Researcher: The target is the ribosome maturation factor RimP from Bacillota, possibly a single domain of it: MSHRKVEAAVEAVAAPLAEARGLVLLDVAYRREGRRWFLQCVVDRPGGVTMDECAAFSQALDPVLAGVEGLDEDVVVEVMSPGLDRTLRNDREFDWFRGREVEVATFRPVEGRRRFVGRLEGLEDGDVVITDEEGAHRIPRDAVAKAQLYVRI

The starting design is a 94-residue minibinder: FIVRRDLEMNEFSEIQKLVLKAFVGKLSKKDEKILFKLLEKLNNSKDKKEGIKIAEELINFIEKEWNKGNIDEEQKILIGKAYEEYEKIKKEEQ

Computed backbone of the complex, before any changes:
Amino acid sequence: MSHRKVEAAVEAVAAPLAEARGLVLLDVAYRREGRRWFLQCVVDRPGGVTMDECAAFSQALDPVLAGVEGLDEDVVVEVMSPGLDRTLRNDREFDWFRGREVEVATFRPVEGRRRFVGRLEGLEDGDVVITDEEGAHRIPRDAVAKAQLYVRI
Amino acid sequence: FIVRRDLEMNEFSEIQKLVLKAFVGKLSKKDEKILFKLLEKLNNSKDKKEGIKIAEELINFIEKEWNKGNIDEEQKILIGKAYEEYEKIKKEEQ
Repeated sequence: MSHRKVEAAVEAVAAPLAEARGLVLLDVAYRREGRRWFLQCVVDRPGGVTMDECAAFSQALDPVLAGVEGLDEDVVVEVMSPGLDRTLRNDREFDWFRGREVEVATFRPVEGRRRFVGRLEGLEDGDVVITDEEGAHRIPRDAVAKAQLYVRI
Repeated sequence: FIVRRDLEMNEFSEIQKLVLKAFVGKLSKKDEKILFKLLEKLNNSKDKKEGIKIAEELINFIEKEWNKGNIDEEQKILIGKAYEEYEKIKKEEQ
């Protein structure tokens, strides 16, 4: 039994709760830091999530977390917005961040390149699609080593 | 930004757990919203008297879902346990 089973159980109740409140649950992480367990929920919404919305979601989580087996009773619950340089971890995030600048690194060359920086168009038939000044690039999902929101300085 | 809080439970947590377990994934989106709203109200109740009144609203919600039919045996057991917890809390208030 791993942290992943707890994360999946939390997602099963937290995702519909987020939806009911006009939010999307992008990620759940359950990990130990020192003597405390932390449950981290990343939420967003079209137009951006506010601190008040994160706080309200945090309070709404308490009653639904009561049913999650394996969750430490003294867990610290963290609700957060996506960071400006967030690493995208799941397929949902590729569709969610459509229109954002991303940097994609690949395990193997794709079109002779191992790095792509451009506008994320989303997933098409399981491929990550990025548009840059040279046009659209289709990157097989299994070739993606890392996908990260890109902030130009 | 990050909102960080310790998990907070009240005396109605067992009722909330049982009802959520009985109905999660088994409701329409409309009814799911109603359930989550009731659970939030119950968790945020200011005293036991208010909490019991909100728990009665939750019971009325359960009865409506029960009357729609298609309540399986596991749901019946969980709902029964939730009623027992409600009655226990209500007796302690008296």

Where do they meet?

Modeller: The binder's opening strand pairs with the target strand around Val77 and Val79. Two binder helices cover the target's helical face around Pro16, Leu17, Pro63 and Val64, a nonpolar patch bordered by charges. All structures and effects here are computed, not measured, and rest on how a model rates the interface.

Researcher: What does Leu20 to Ile do in the binder's first helix?

Modeller: It is predicted to improve binding and becomes the running best. Both residues rest against target Val64. Isoleucine branches nearer the backbone and may fit better, though the contacts show no difference.

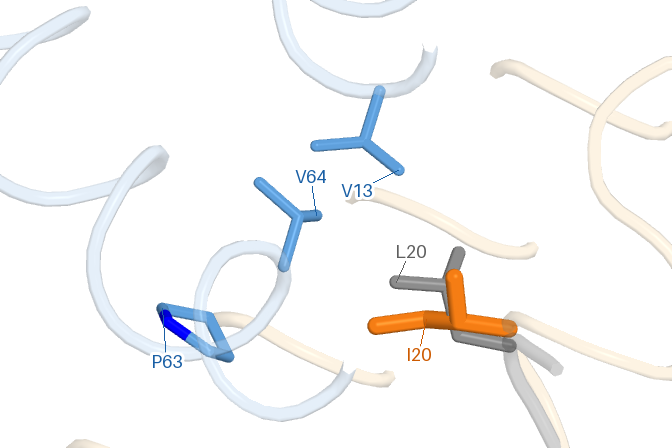
Binder Leu20 to Ile, with the old side chain gray, the new one orange, and target Val13, Pro63 and Val64 blue. Dashes in these pictures mark polar contacts in a single prediction; the text counts only contacts that most of the models share.

Researcher: And Glu8 to Lys, in the loop after the strand?

Modeller: The modelled interface improves, so this substitution is kept too. Glutamate only grazes target Asp62, whereas the lysine mutant makes a backbone hydrogen bond to it. Removing a like charge probably lets the loop settle closer.

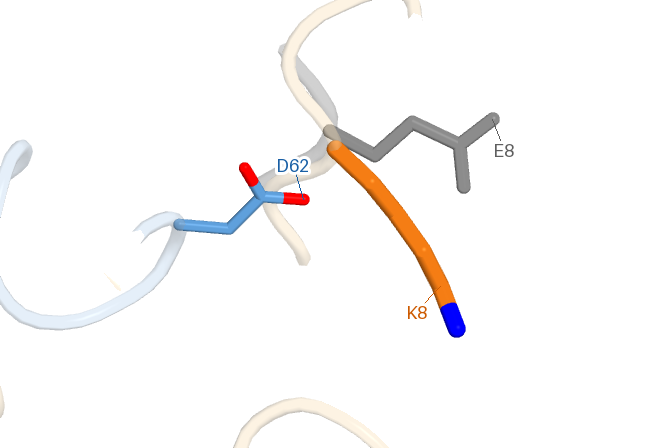
Binder Glu8 to Lys beside target Asp62.

Researcher: What about Leu7 to Lys next door?

Modeller: That is predicted to weaken binding and is dropped. Leucine nestles among target Asp62, Leu65, Val75 and Val77. Lysine keeps the backbone bond to Val75 but loses Asp62 and Val77, and binder Met9 leaves target Ala66. The hollow seems to prefer a branched, greasy side chain.

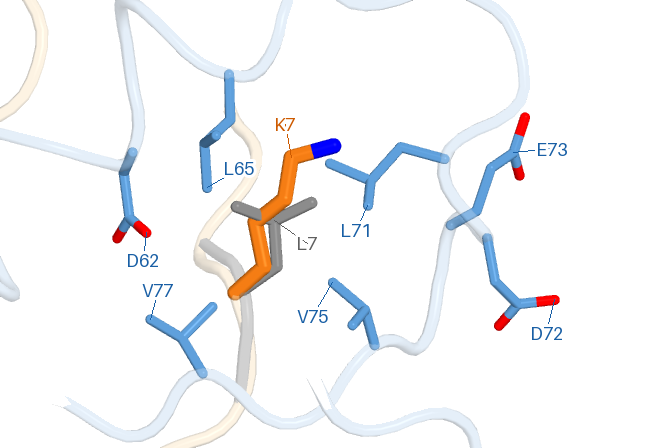
Binder Leu7 to Lys near target Asp62, Leu65, Val75 and Val77.

Researcher: How does Phe36 to Lys fare in the second helix?

Modeller: It is predicted to be severely damaging. The ring covers target Pro16, Leu17, Ala20 and Val64, and with lysine the binder has no reliable placement. A charge probably suits this nonpolar surface poorly.

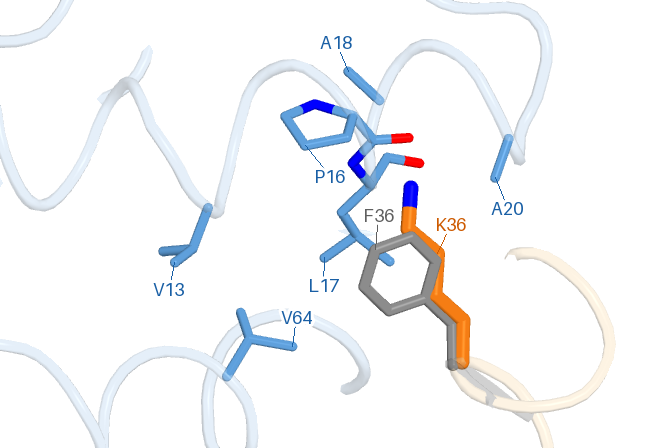
Binder Phe36 to Lys, overlaid on the earlier pose, with target Pro16, Leu17, Ala20 and Val64.

Researcher: And Asn43 to Ile, further along that helix?

Modeller: The modelled interface deteriorates sharply. Either residue touches target Pro63, so the local contact offers no explanation. Elsewhere, binder Lys8 gains packing against target Asp62, but Met9 loses target Ala66 and Lys21 loses its salt bridge to target Glu69.

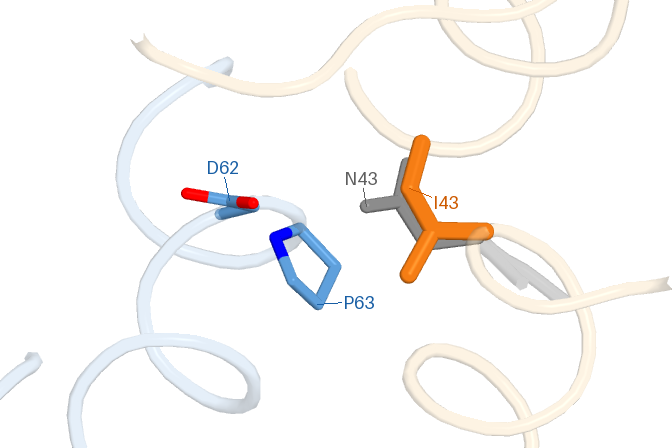
Binder Asn43 to Ile beside target Asp62 and Pro63.

Researcher: What comes of Glu32 to Arg?

Modeller: It is predicted to be neutral and is not kept. Glutamate merely brushes target Pro16, while arginine leans on it and pairs with target Glu19. An exposed salt bridge may gain little over contact with water.

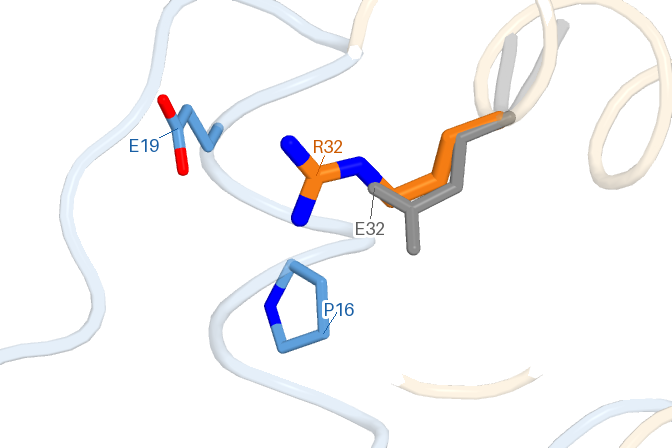
Binder Glu32 to Arg near target Pro16 and Glu19.

Researcher: What about Phe36 to Arg?

Modeller: Binding is predicted to weaken greatly, and no dependable pose emerges. Arginine has a flat end group, but it is charged and presumably cannot replace the ring on the nonpolar patch.

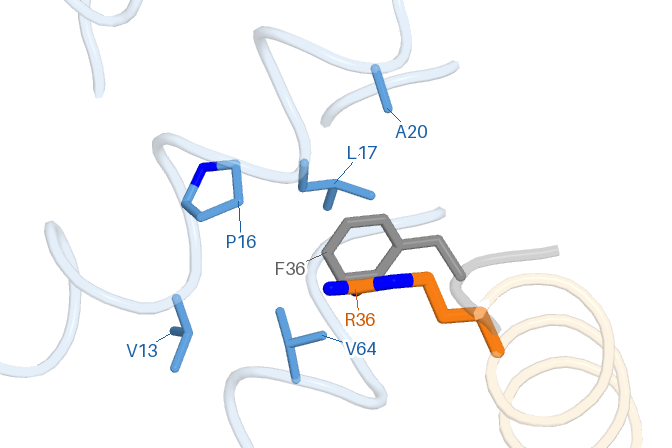
Binder Phe36 to Arg with target Pro16, Leu17, Ala20 and Val64.

Researcher: And Phe36 to Ile?

Modeller: This is also predicted to be highly deleterious, with the pose again uncertain. Isoleucine is nonpolar, so charge cannot be the whole story. All three replacements suggest that the patch needs the ring's breadth and shape.

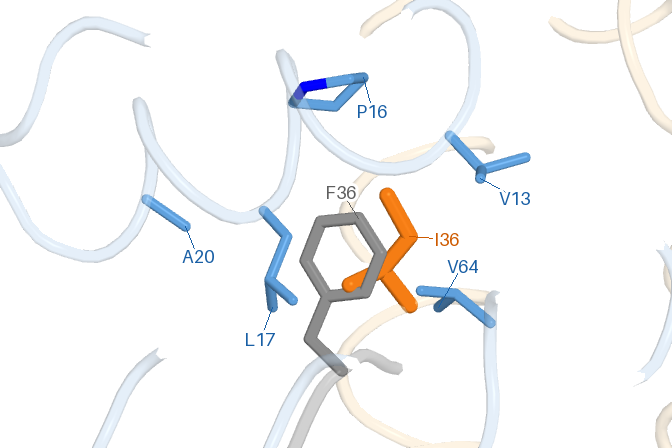
Binder Phe36 to Ile with target Pro16, Leu17, Ala20 and Val64.

Researcher: How about Gln16 to Leu in the first helix?

Modeller: It is predicted to be tolerated, without gain, so glutamine stays. Both lie against target Pro63, which suggests that glutamine's polar tip matters little here.

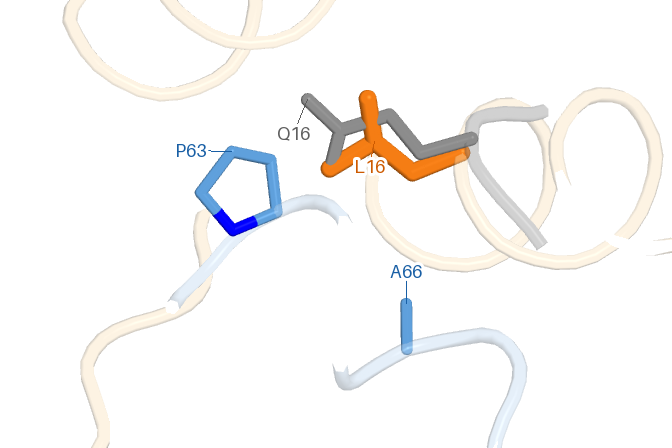
Binder Gln16 to Leu near target Pro63 and Ala66.

Researcher: What happens with Arg5 to Ile and Leu7 to Val together?

Modeller: The pair is predicted to impair binding severely, leaving no trustworthy pose. Arg5 normally hydrogen-bonds to target Ser58, lies along Gln59 and forms a salt bridge with Asp62. Isoleucine lacks those polar groups, and valine has less reach than Leu7, but their effects cannot be separated.

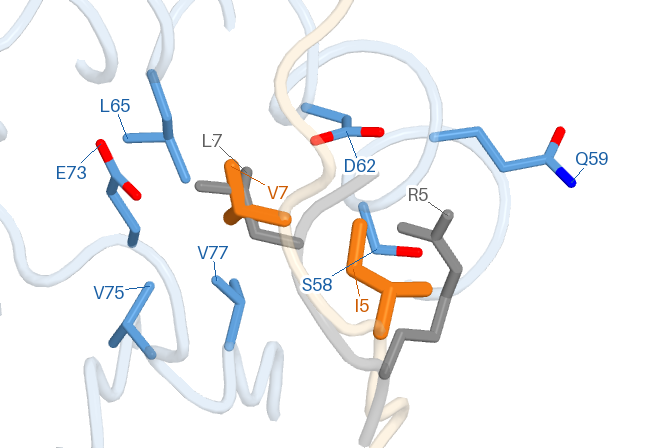
Binder Arg5 to Ile and Leu7 to Val near target Ser58, Asp62, Leu65 and Val75.

Researcher: And Phe1 to Lys with Val3 to Ile?

Modeller: The modelled interface is about as good as before, and neither is kept. Lysine gives up packing on target Cys54 and Ser81 but hydrogen-bonds to the Val49 backbone. Isoleucine adds target Met51 and Ser58 to valine's Cys54 and Ala55. Gains and losses may cancel, or all may be minor.

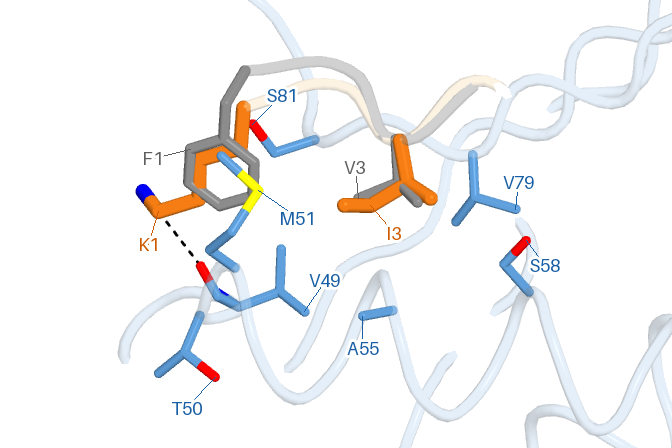
Binder Phe1 to Lys and Val3 to Ile near target Val49, Met51, Ala55 and Ser81.

Researcher: What about Gln16 to Arg with Glu40 to Asp?

Modeller: Together they are predicted to be very damaging, and the binder's position becomes uncertain. Glu40 bridges to target Arg21 and touches Ala60, which the shorter aspartate may struggle to reach. Arginine also brings a charge beside target Pro63, so either could be responsible.

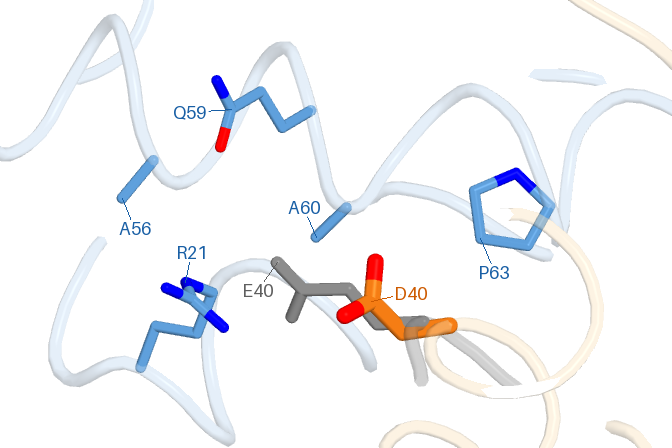
Binder Glu40 to Asp near target Arg21 and Ala60.

Researcher: What does Arg5 to Ala do alone?

Modeller: It is predicted to weaken binding. The backbone bond to target Val77 survives, but the contacts with Ser58, Gln59 and Asp62 vanish. Binder Leu7 and Met9 also lose target Val77 and Ala66, respectively, so arginine appears to steady the neighbouring loop.

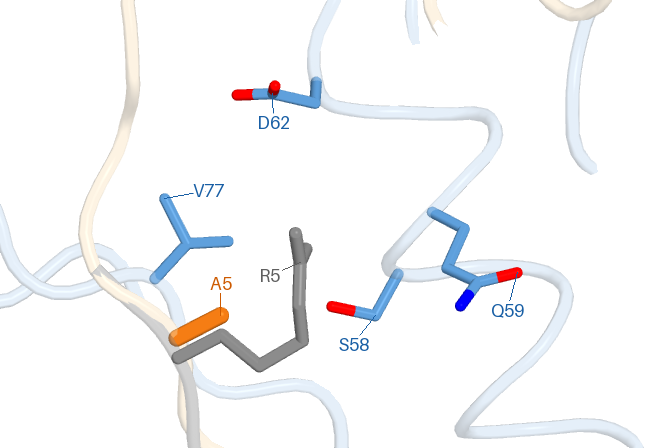
Binder Arg5 to Ala with target Ser58, Gln59, Asp62 and Val77.

Researcher: And Arg5 to Leu with Val24 to Ile?

Modeller: The modelled interface deteriorates drastically, with no convincing placement. Leucine cannot supply arginine's polar bonds, and isoleucine adds bulk where Val24 meets target Val13. The result fits the other Arg5 mutants, though Ile24 may contribute.

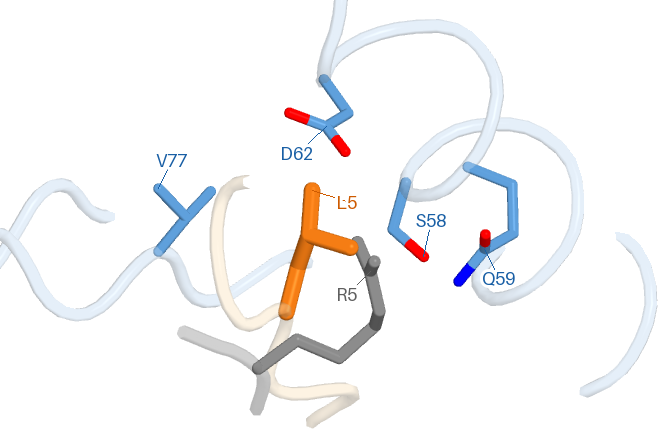
Binder Arg5 to Leu with target Ser58, Gln59, Asp62 and Val77.

Researcher: How does Phe1 to Gly with Gln16 to Phe fare?

Modeller: This pair is predicted to be advantageous and becomes the running best. Glycine loses the ring's packing around target Met51 and the hydrogen bonds to Ser81, retaining only glancing contact. Phe16 meets target Pro63, as glutamine does. Aromatic rings often stack well on proline, but neither substitution can be credited alone.

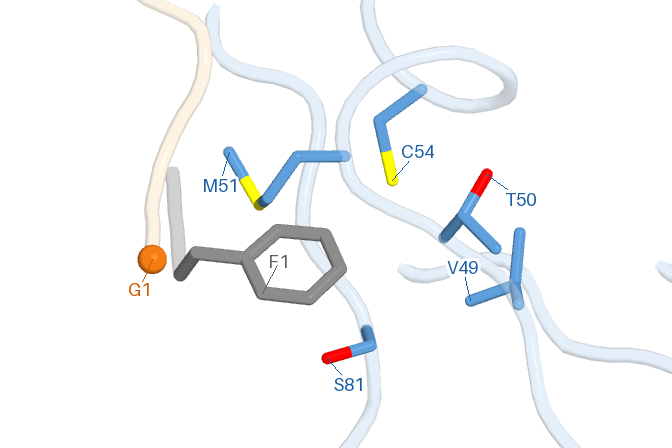
Binder Phe1 to Gly near target Met51, Cys54 and Ser81.

Researcher: What about Lys21 to Asn in the first helix?

Modeller: A large loss of binding is predicted. Lysine forms a salt bridge with target Glu69, whereas the short, uncharged asparagine finds no lasting partner. The pose shifts, binder Leu7 loses target Val77, and Lys8 and Met9 lose contacts with target Asp62. That bridge may help hold the binder in place.

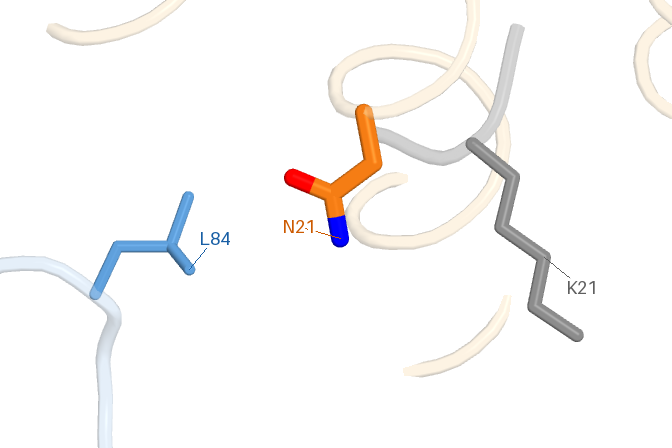
Binder Lys21 to Asn, with the old binder overlaid on the new pose and target Leu84 shown.

Researcher: And Val3 to Thr with Asn43 to Met?

Modeller: They are predicted to be strongly deleterious, and no reliable pose remains. Threonine brings a hydroxyl to valine's nonpolar contact with target Cys54 and Ala55, while methionine replaces a small polar residue beside Pro63. Either might be the cause.

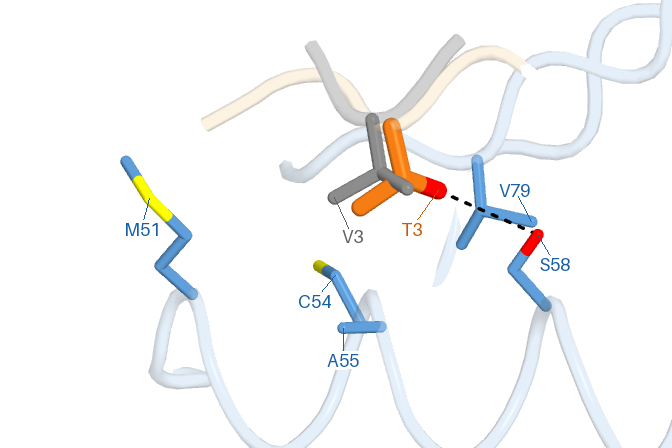
Binder Val3 to Thr near target Cys54, Ala55 and Val79.

Researcher: What does Glu32 to Ile do?

Modeller: It is predicted to be neutral and is not adopted. The faint contact with target Pro16 goes, and nothing steady replaces it. With acidic, basic and nonpolar residues faring alike, this position seems peripheral.

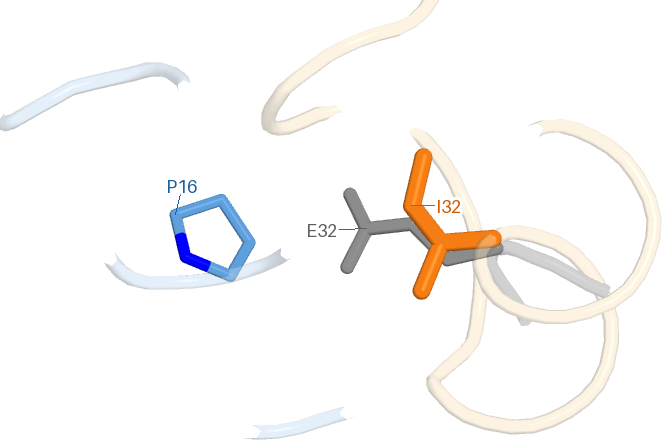
Binder Glu32 to Ile near target Pro16.

Researcher: Which design is best overall?

Modeller: The one carrying Phe1 to Gly, Glu8 to Lys, Gln16 to Phe and Leu20 to Ile. It has a confidently modelled interface and is predicted to bind far better than the start: GIVRRDLKMNEFSEIFKLVIKAFVGKLSKKDEKILFKLLEKLNNSKDKKEGIKIAEELINFIEKEWNKGNIDEEQKILIGKAYEEYEKIKKEEQ

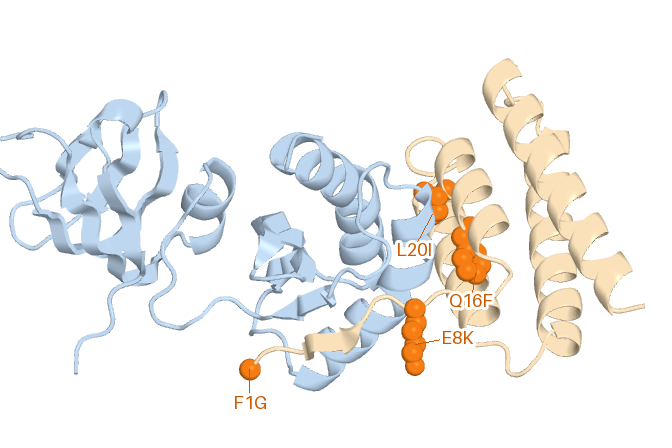
The final complex, with the target pale blue, the binder pale orange and the changed side chains as orange spheres.

Researcher: So what does this target want from a binder?

Modeller: The predictions favor a strand paired with target Val77 and Val79, with binder Arg5 reaching Ser58 and Asp62, and Leu7 filling the neighbouring hollow. Near that aspartate, they prefer lysine to glutamate at binder position 8.

On the helical face, they favor binder Phe36 across the nonpolar patch, Ile20 against target Val64 and Lys21 paired with target Glu69. Phe16 with Gly1 is supported only as a pair, and the case for keeping Glu40 opposite target Arg21 also rests on a double mutant. Binder positions 1 and 32 look permissive.

The predictions argue against replacing the binder's Phe36 ring, putting lysine at position 7, removing the long basic side chains at 5 and 21, or swapping Asn43 for a larger nonpolar residue.